Working through a minibinder against a bacterial rubrerythrin-family domain, edit by edit

Target, a rubrerythrin diiron-binding domain-containing protein from Bacteria: MNEQYLTLKDIFDACQEVELRVAKIYAKLALLLGSVDDRVERFWATMSTEEWQHHVLVDFGRNLCEQAFDINMQITDLPTSISIDRIRNGLAEHEHRLAEMNLTLNDAFKTAIEIESSEADQLFIYLTKKIKKAVQETGQTFLLGRLNRIGKEMQHHHKALVVATKRFSNDPDIVRSALSLTDDNR
Starting binder, 70 residues: RRERLTKRFLRTFLGFFGIDDEELVDEIFNFLFIDDGEDALRVFRLFFGDDDKQRAFREFYEFLKEELLQ

Predicted starting complex, target first:
């Protein structure tokens, strides 16, 4: 109910937080699970840095949106399927699991698949559309190349998780779950 | 091991801003993590003249210190 009065600023605040928390989760996975296999370390580090790039994109996009719009205006066009509270609660659960000493590589893949299938991607995509409008309004095009590539980059990000899951997990249920990330007909 | 991982993160972040010269990446890494942190913050100004870039890089620097190097 309190989410009915979200501003564009609130959505930027939430998305920047979410992208950073995901980047930290993946960085911790690189540390905890990568010590014995450099390929595992490189995979989780790459996942983390790609989330960091999203965080920076949203941060710079916020500055453009502040020039183009009243960022404190109430947002009425956020898809109702997106719940910032649900995203935050999911991340908190993942973060608590990471604090436990017995996390396995299969547990890490389950965590990443849950994160990557969550509403966090939809929230990010929503903001990239607002940022594109701000590019049009301000004429400042320095982010445009990255914005135009974001769909392909997110597909590559998900495909990398599928490939890593196939390579390093021996659990066919986890591999099947990862494959659902790339079954998008769009 | 932690230093190698930290440099991988730094390299990718600097690549976002077009800095991909490995010798320069190594020099920035040494300034940030071998020298006094206050001097490292002054280096941000030299390599990132834009206030937004400096803020983004400072946040990333704090992330590297707190999460990867401790």
């Amino acid at each position: 109910m309190n989410e009915q009065y979200l501003t564009l600023k609130d959505i930027f605040d939430a998305c920047q937080e979410v992208e950073l928390r995901v980047a930290k989760i993946y960085a911790k996975l690189a540390l905890l699970l990568g010590s014995v296999d450099d390929r595992v370390e490189r995979f989780w580090a790459t996942m983390s840095t790609e989330e960091w790039q999203h965080h920076v994109l949203v941060d710079f996009g916020r500055n453009l949106c502040e020039q183009a719009f009243d960022i404190n205006m109430q947002i009425t066009d956020l898809p109702t399927s997106i719940s910032i509270d649900r995203i935050r609660n999911g991340l908190a659960e993942h973060e608590h699991r990471l604090a436990e000493m017995n996390l396995t590589l299969n547990d890490a893949f389950k965590t990443a698949i849950e994160i990557e299938s969550s509403e966090a991607d939809q929230l990010f995509i929503y903001l990239t559309k607002k940022i594109k409008k701000a590019v049009q309004e301000t004429g400042q095009t320095f982010l445009l190349g990255r914005l135009n590539r974001i769909g392909k980059e997110m597909q590559h990000h998900h495909k990398a998780l599928v490939v890593a899951t196939k390579r390093f997990s021996n659990d066919p249920d986890i591999v099947r779950s990862a494959l659902s990330l790339t079954d998008d007909n769009r | 091991r932690r230093e190698r991982l930290t440099k991988r993160f730094l390299r990718t972040f600097l690549g976002f801003f077009g800095i991909d010269d490995e010798e320069l990446v190594d020099e920035i890494f040494n300034f940030l993590f071998i020298d006094d942190g206050e001097d490292a913050l002054r280096v941000f100004r030299l390599f990132f003249g834009d206030d937004d870039k400096q803020r983004a890089f400072r946040e990333f620097y704090e992330f590297l210190k707190e999460e990867l190097l401790q």

The site lies mostly on target helices. One helical stretch offers E41, R42, T46, T49, W52, Q53, V56, D59, F60 and N63, a mix of charged, polar and greasy side chains. Beside it sit L20, K24, A27 and L31, and further along the chain R146, I150 and E153, with Q140 and F142 in loops. The structures and the outcomes below were all computed; nothing was measured, and whether any of these designs really binds is unknown. The starting binder had no dependable predicted placement on the target, so its contacts can't be described. Each variant was compared with the template, meaning the best design so far.

The first variant combined F9->M, T12->Q and F16->Y on binder helix 1 with K53->Y on helix 4. It was expected to enhance affinity strongly, and all four edits entered the template. The binder now had a trustworthy modelled placement. M9 sat against target A27, Q12 hydrogen-bonded to target T46 and T49, Y16 lay on T49 and Q53, and Y53 covered F60, N63 and F142. A likely reason is that these side chains suit a surface that is part polar, part aromatic, though the four can't be ranked.

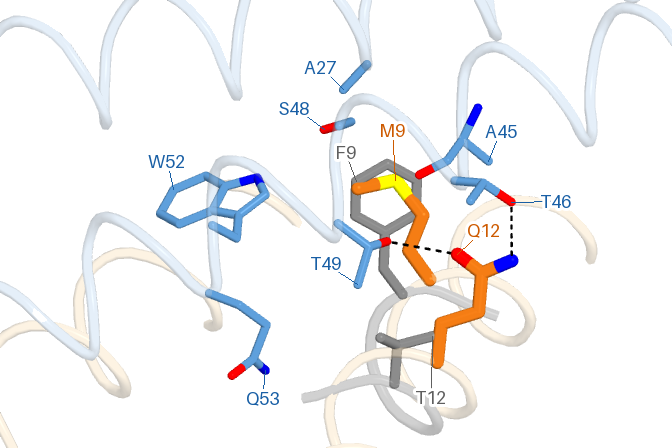
Close-up of F9->M and T12->Q, old side chains gray and new ones orange, with target residues A27, A45, T46, S48, T49, W52 and Q53 in blue. In every panel, a dashed line is a polar contact in that particular model; the discussion ignores those that don't recur across predictions.

Next came F13->V and Y16->F on helix 1, plus L68->V on helix 4. This variant was expected to reduce affinity strongly, so the template stayed put. Before the edits, F13 packed on target Q53 and V56 and its backbone hydrogen-bonded to Q53, Y16 rested on T49 and Q53, and L68 touched L31. Afterwards the placement was no longer reliable. Smaller side chains at 13 and 68 may have filled the interface less well, but the three edits can't be separated.

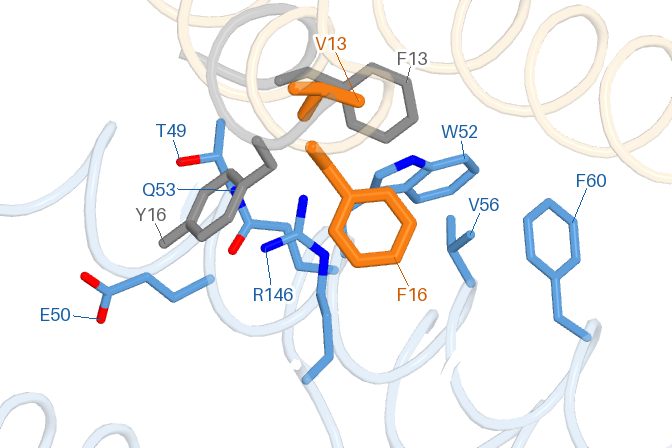
Close-up of Y16->F and F13->V, with target residues T49, E50, W52, Q53, V56, F60 and R146.

R4->F and R8->H on helix 1 were then joined by F60->W on helix 4. A strong reduction in affinity was expected, and the edits were dropped. In the template, binder R4 formed a salt bridge with target E41, while R8 paired with D38 and E41 despite lying near the like-charged R42. Binder F60 packed on W52. No dependable placement remained. Losing positive charge opposite two acids is a plausible cause.

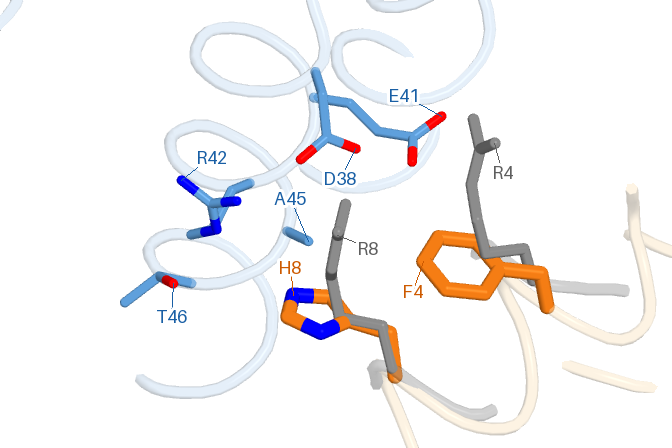
Close-up of R8->H and R4->F, the variant laid onto the earlier design's pose, with target residues D38, E41, R42, A45 and T46.

D52->R, on helix 4, was tried alone. It was expected to enhance affinity, by a plain rather than a large margin, and R52 joined the template. The aspartate had only grazed target N63, whereas the arginine packed on F60 and F142. Its longer side chain probably helped it reach those aromatic rings. The gain came even though F13 lost its packing on Q53 and A56 its packing on D59.

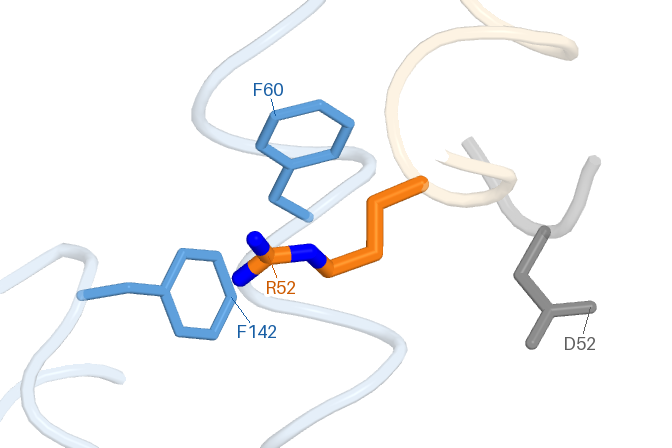
Close-up of D52->R, the old binder laid onto the new pose, with target residues F60 and F142.

The following variant paired R4->K with F13->V, both on helix 1. Affinity was expected to be enhanced, again plainly, and both edits were carried forward. K4 gave up the salt bridge with target E41 and made no steady contact, while V13 moved from V56 to T49. Elsewhere, the backbones of Q12 and Y16 gained hydrogen bonds to Q53 and R146. The slimmer valine may have let the helix settle closer, but that is only an inference, and the pair's shares are unknown.

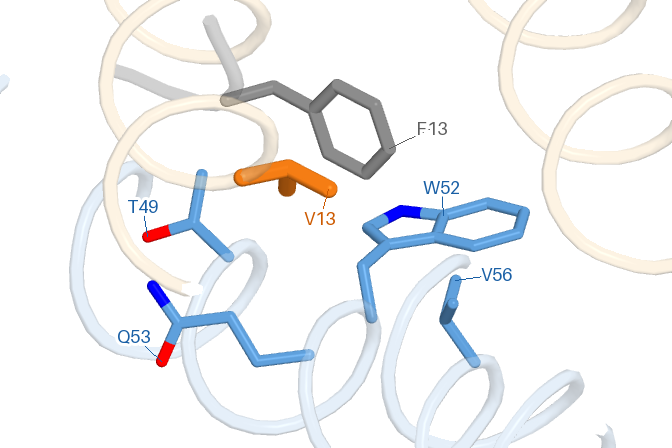
Close-up of F13->V, with target residues T49, W52, Q53 and V56.

E23->D on helix 2 and R42->E on helix 3 (the binder's own R42) came next. The pair was expected to reduce affinity strongly and was discarded. Neither residue steadily touched the target before or after. Some contacts moved: L5 gained A30, M9 swapped A45 for A27, and F48 lost F60. These shifts don't explain so large a drop.

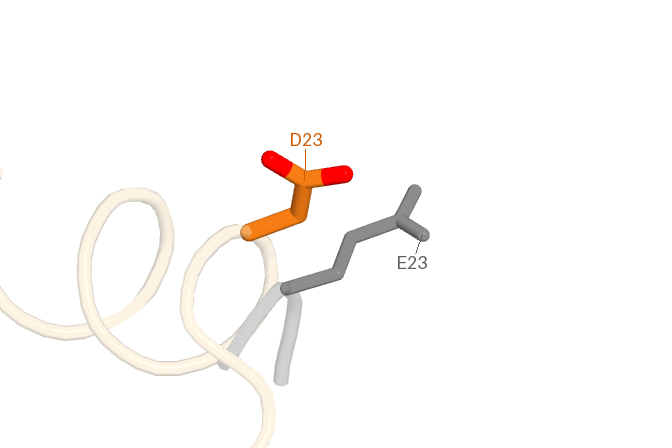
Close-up of E23->D, with no target residue close enough to be drawn.

V13->S on helix 1 was combined with L68->M on helix 4. The template survived, because affinity was expected to be strongly reduced. V13 had packed on target T49 and L68 on L31; the variant had no reliable placement. Serine is smaller and more polar than valine, which may have weakened the packing, although L68->M could equally be to blame.

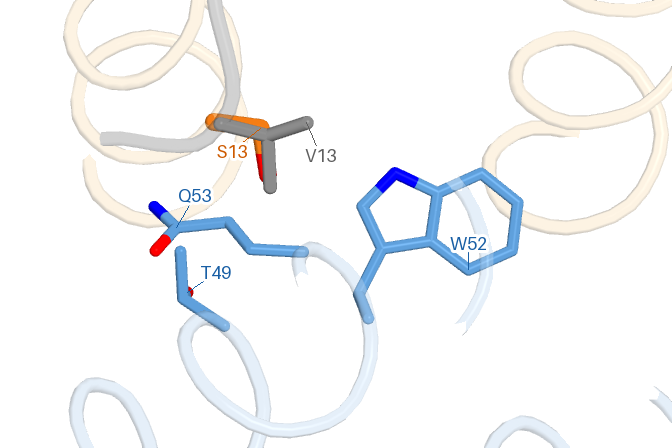
Close-up of V13->S, with target residues T49, W52 and Q53.

Y16->L on helix 1 was tested together with Y53->E and K65->N on helix 4. Here too a strong reduction in affinity was expected, and nothing was kept. Y16 had packed on target Q53, R146 and E153 and hydrogen-bonded to E153, while Y53 lay on F60, N63 and F142. K65 had no steady contact. With the placement lost, the best guess is that leucine couldn't replace tyrosine's hydrogen bond and that a charged glutamate suited the aromatic patch poorly.

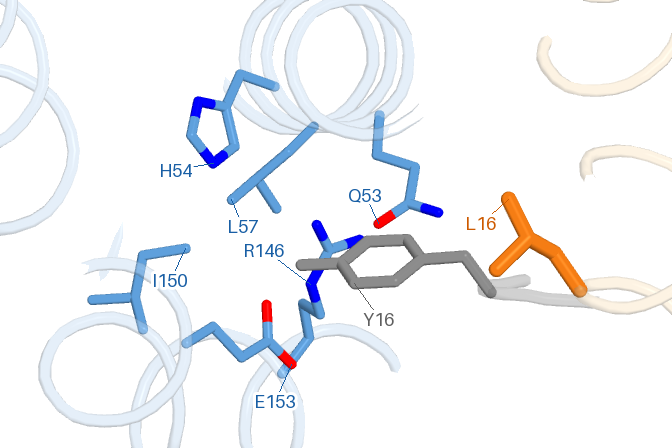
Close-up of Y16->L, with target residues Q53, H54, L57, R146, I150 and E153.

Two helix 4 edits followed, R52->D and F57->L. Together they were expected to reduce affinity strongly, leaving the template as it was. R52's backbone had hydrogen-bonded to target N63, and F57 had packed on V56 and F60; both new residues lost steady contact. The binder also shifted, and R1 lost its hydrogen bonds to the backbone of A30 and L31. Leucine has no aromatic ring to set against F60, which may be part of the story.

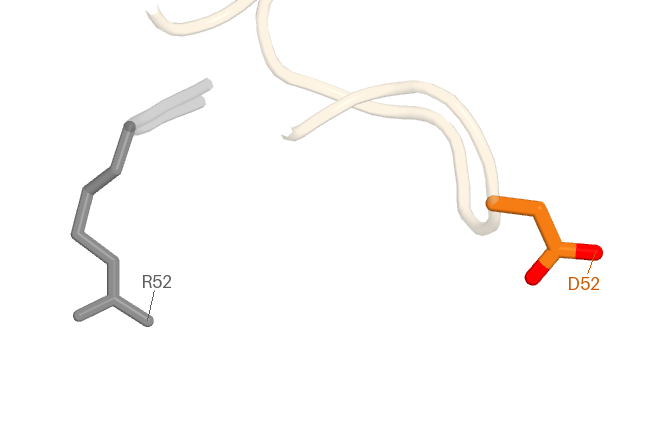
Close-up of R52->D, the old binder laid onto the new pose, with no target residue close enough to be drawn.

At the start of the chain, R1->S in the leading loop was grouped with E3->L and T6->A on helix 1. The trio was expected to enhance affinity, a plain gain, and all three became part of the template. That is surprising from the contacts: R1 had made a salt bridge with target E41 and hydrogen bonds to the backbone of A30 and L31, and S1 kept none of them. Positions 3 and 6 had no steady contact either way. R52 did gain packing on N63, A56 on F60 and E59 on L20, but the reason remains unclear.

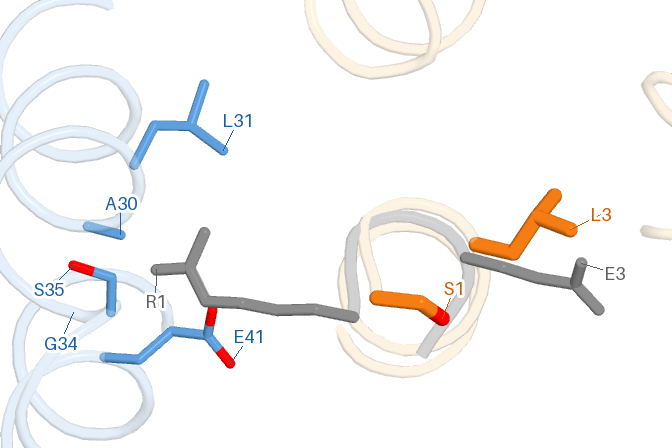
Close-up of R1->S and E3->L, with target residues A30, L31, G34, S35 and E41.

F17->M on helix 1 then joined Y53->F, R55->H and A56->V on helix 4. Affinity was expected to fall strongly, and the four edits were rejected. F17 had packed on target Q53, V56, L57, F60 and R146, and M17 held no steady contact. R55 had bridged D59 and E66, while H55 only brushed D59. F53 still packed on F60. Losing a large aromatic and a firm positive charge together seems a reasonable explanation.

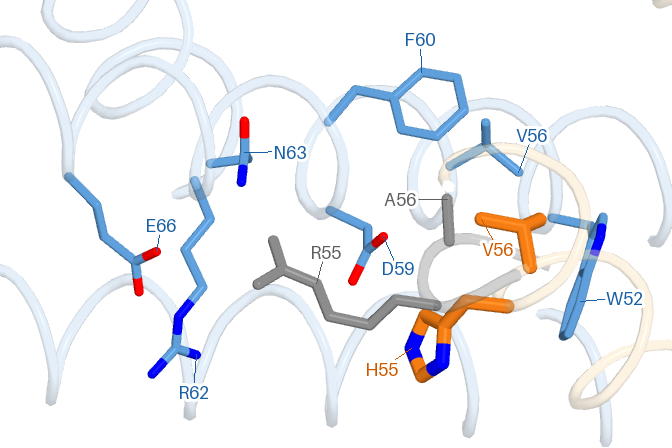
Close-up of A56->V and R55->H, with target residues W52, V56, D59, F60, R62, N63 and E66.

R8->I on helix 1 was paired with F29->H on helix 2. The outcome was an expected strong reduction in affinity, so the template held. R8 had packed on target R42 despite the like charges, and I8 hardly met it; position 29 made no steady contact at any point. Backbone hydrogen bonds from Q12 to Q53 and from A56 to D59 also vanished. Removing a like-charge pair might have been expected to help, so the contacts leave this one open.

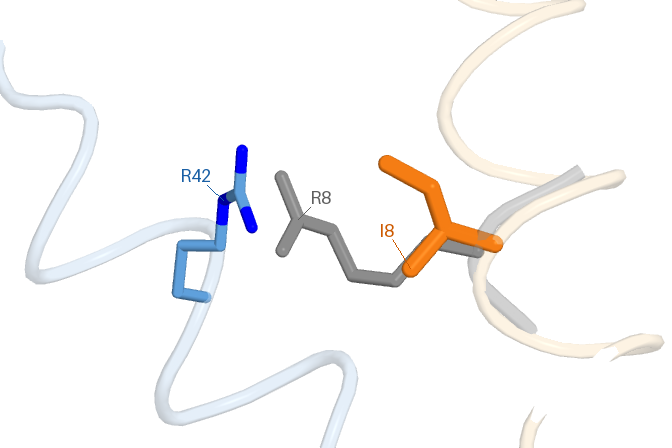
Close-up of R8->I, with target residue R42.

E23->D on helix 2 was combined with F57->L on helix 4. Affinity was expected to be reduced strongly, and neither edit was retained. Position 23 still touched nothing steadily, while F57's packing on target V56 and F60 disappeared with leucine. Y16 also lost its hydrogen bond to E153. The missing aromatic ring is the likelier culprit, though E23->D isn't cleared.

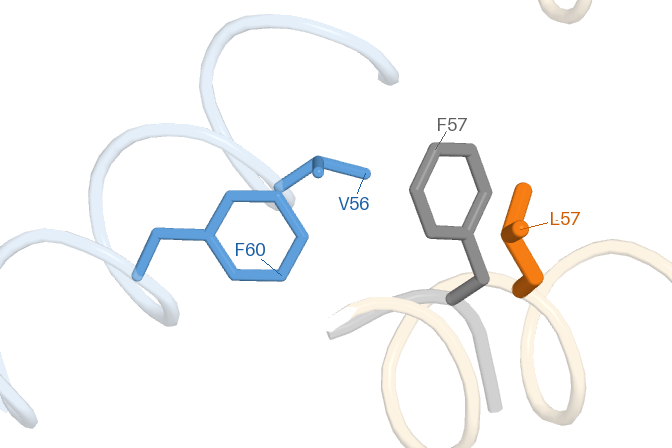
Close-up of F57->L, with target residues V56 and F60.

Q12->H and F17->W on helix 1 were combined with Y53->W and F60->D on helix 4. This variant, too, was expected to reduce affinity strongly, and the template didn't change. Q12 had hydrogen-bonded to target T49, F17 had packed across Q53, V56, L57, F60 and R146, Y53 had covered F60, and binder F60 had met W52. No trustworthy placement was left. A charged aspartate facing tryptophan is one plausible problem among four changes.

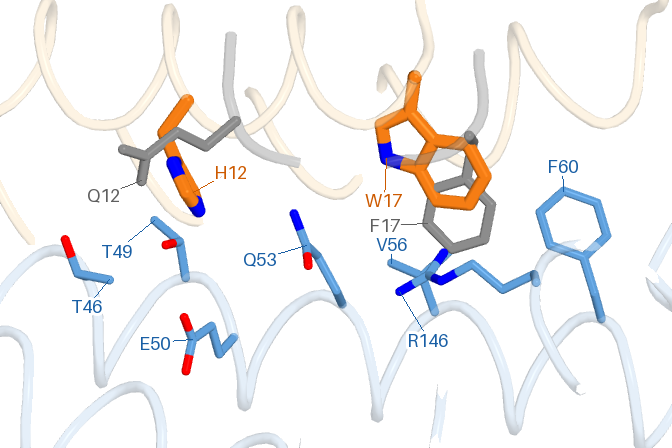
Close-up of F17->W and Q12->H, with target residues T46, T49, E50, Q53, V56, F60 and R146.

R8->Y and Y16->F on helix 1 went in with I34->V on helix 2 and E59->K on helix 4. They were expected to reduce affinity strongly and weren't adopted. Y8 actually gained contacts, packing on target R42 and A45 and hydrogen-bonding to T46. F16 still packed on Q53 and R146 but lost the hydrogen bond to E153, and K59 left L20 and H55 for W52. Position 34 made no steady contact. The missing tyrosine hydroxyl is a sensible suspect, not a proven one.

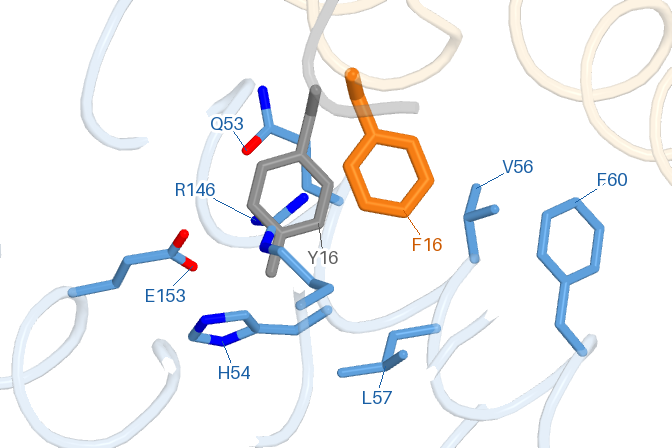
Close-up of Y16->F, with target residues Q53, H54, V56, L57, F60, R146 and E153.

The best design overall was therefore the template set by R1->S+E3->L+T6->A, which also carried F9->M, T12->Q, F16->Y, K53->Y, D52->R, R4->K and F13->V. It was expected to bind far better than the start: SRLKLAKRMLRQVLGYFGIDDEELVDEIFNFLFIDDGEDALRVFRLFFGDDRYQRAFREFYEFLKEELLQ

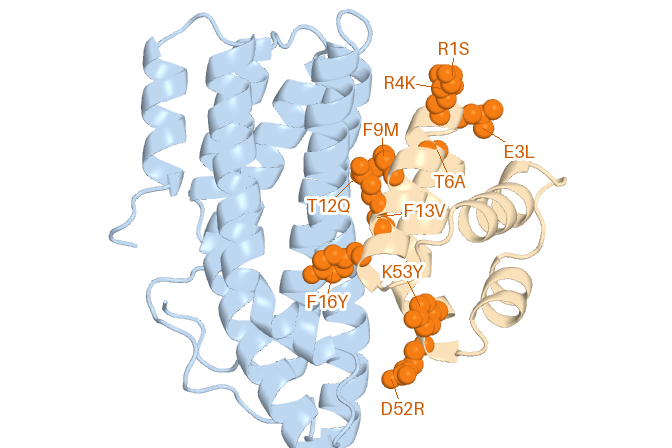
The whole final complex, target pale blue and binder pale orange, with the side chains that differ from the start shown as orange spheres.

So what does this target want? The predictions favor two binder helices, 1 and 4, sharing the work. On helix 1, Q12 answers target T49, a slim greasy V13 sits beside it, Y16 combines packing with a hydrogen bond to E153, and F17 fills the space around V56, L57 and F60. Replacing Y16 with F or L, or F17 with M or W, always came with a strong predicted loss, but always alongside other edits. On helix 4, R52 has the cleanest support, since D52->R was tested alone. Y53 and F57 supply aromatic surface against target F60, binder F60 meets W52, and R55 pairs with D59 and E66. L68, against L31, tolerated neither V nor M in the combinations tried.

The predictions advise against putting acids at 52, 53 or 60, trimming F57 to leucine, or giving up the positive charge at 4 or 8. The last point is the softest, because K4 touches nothing steadily and R8 sits near a like charge. Contacts aren't the whole account, either: R1 was lost without harm in its combination, while edits at positions 23 and 42, away from the target, accompanied a large predicted drop.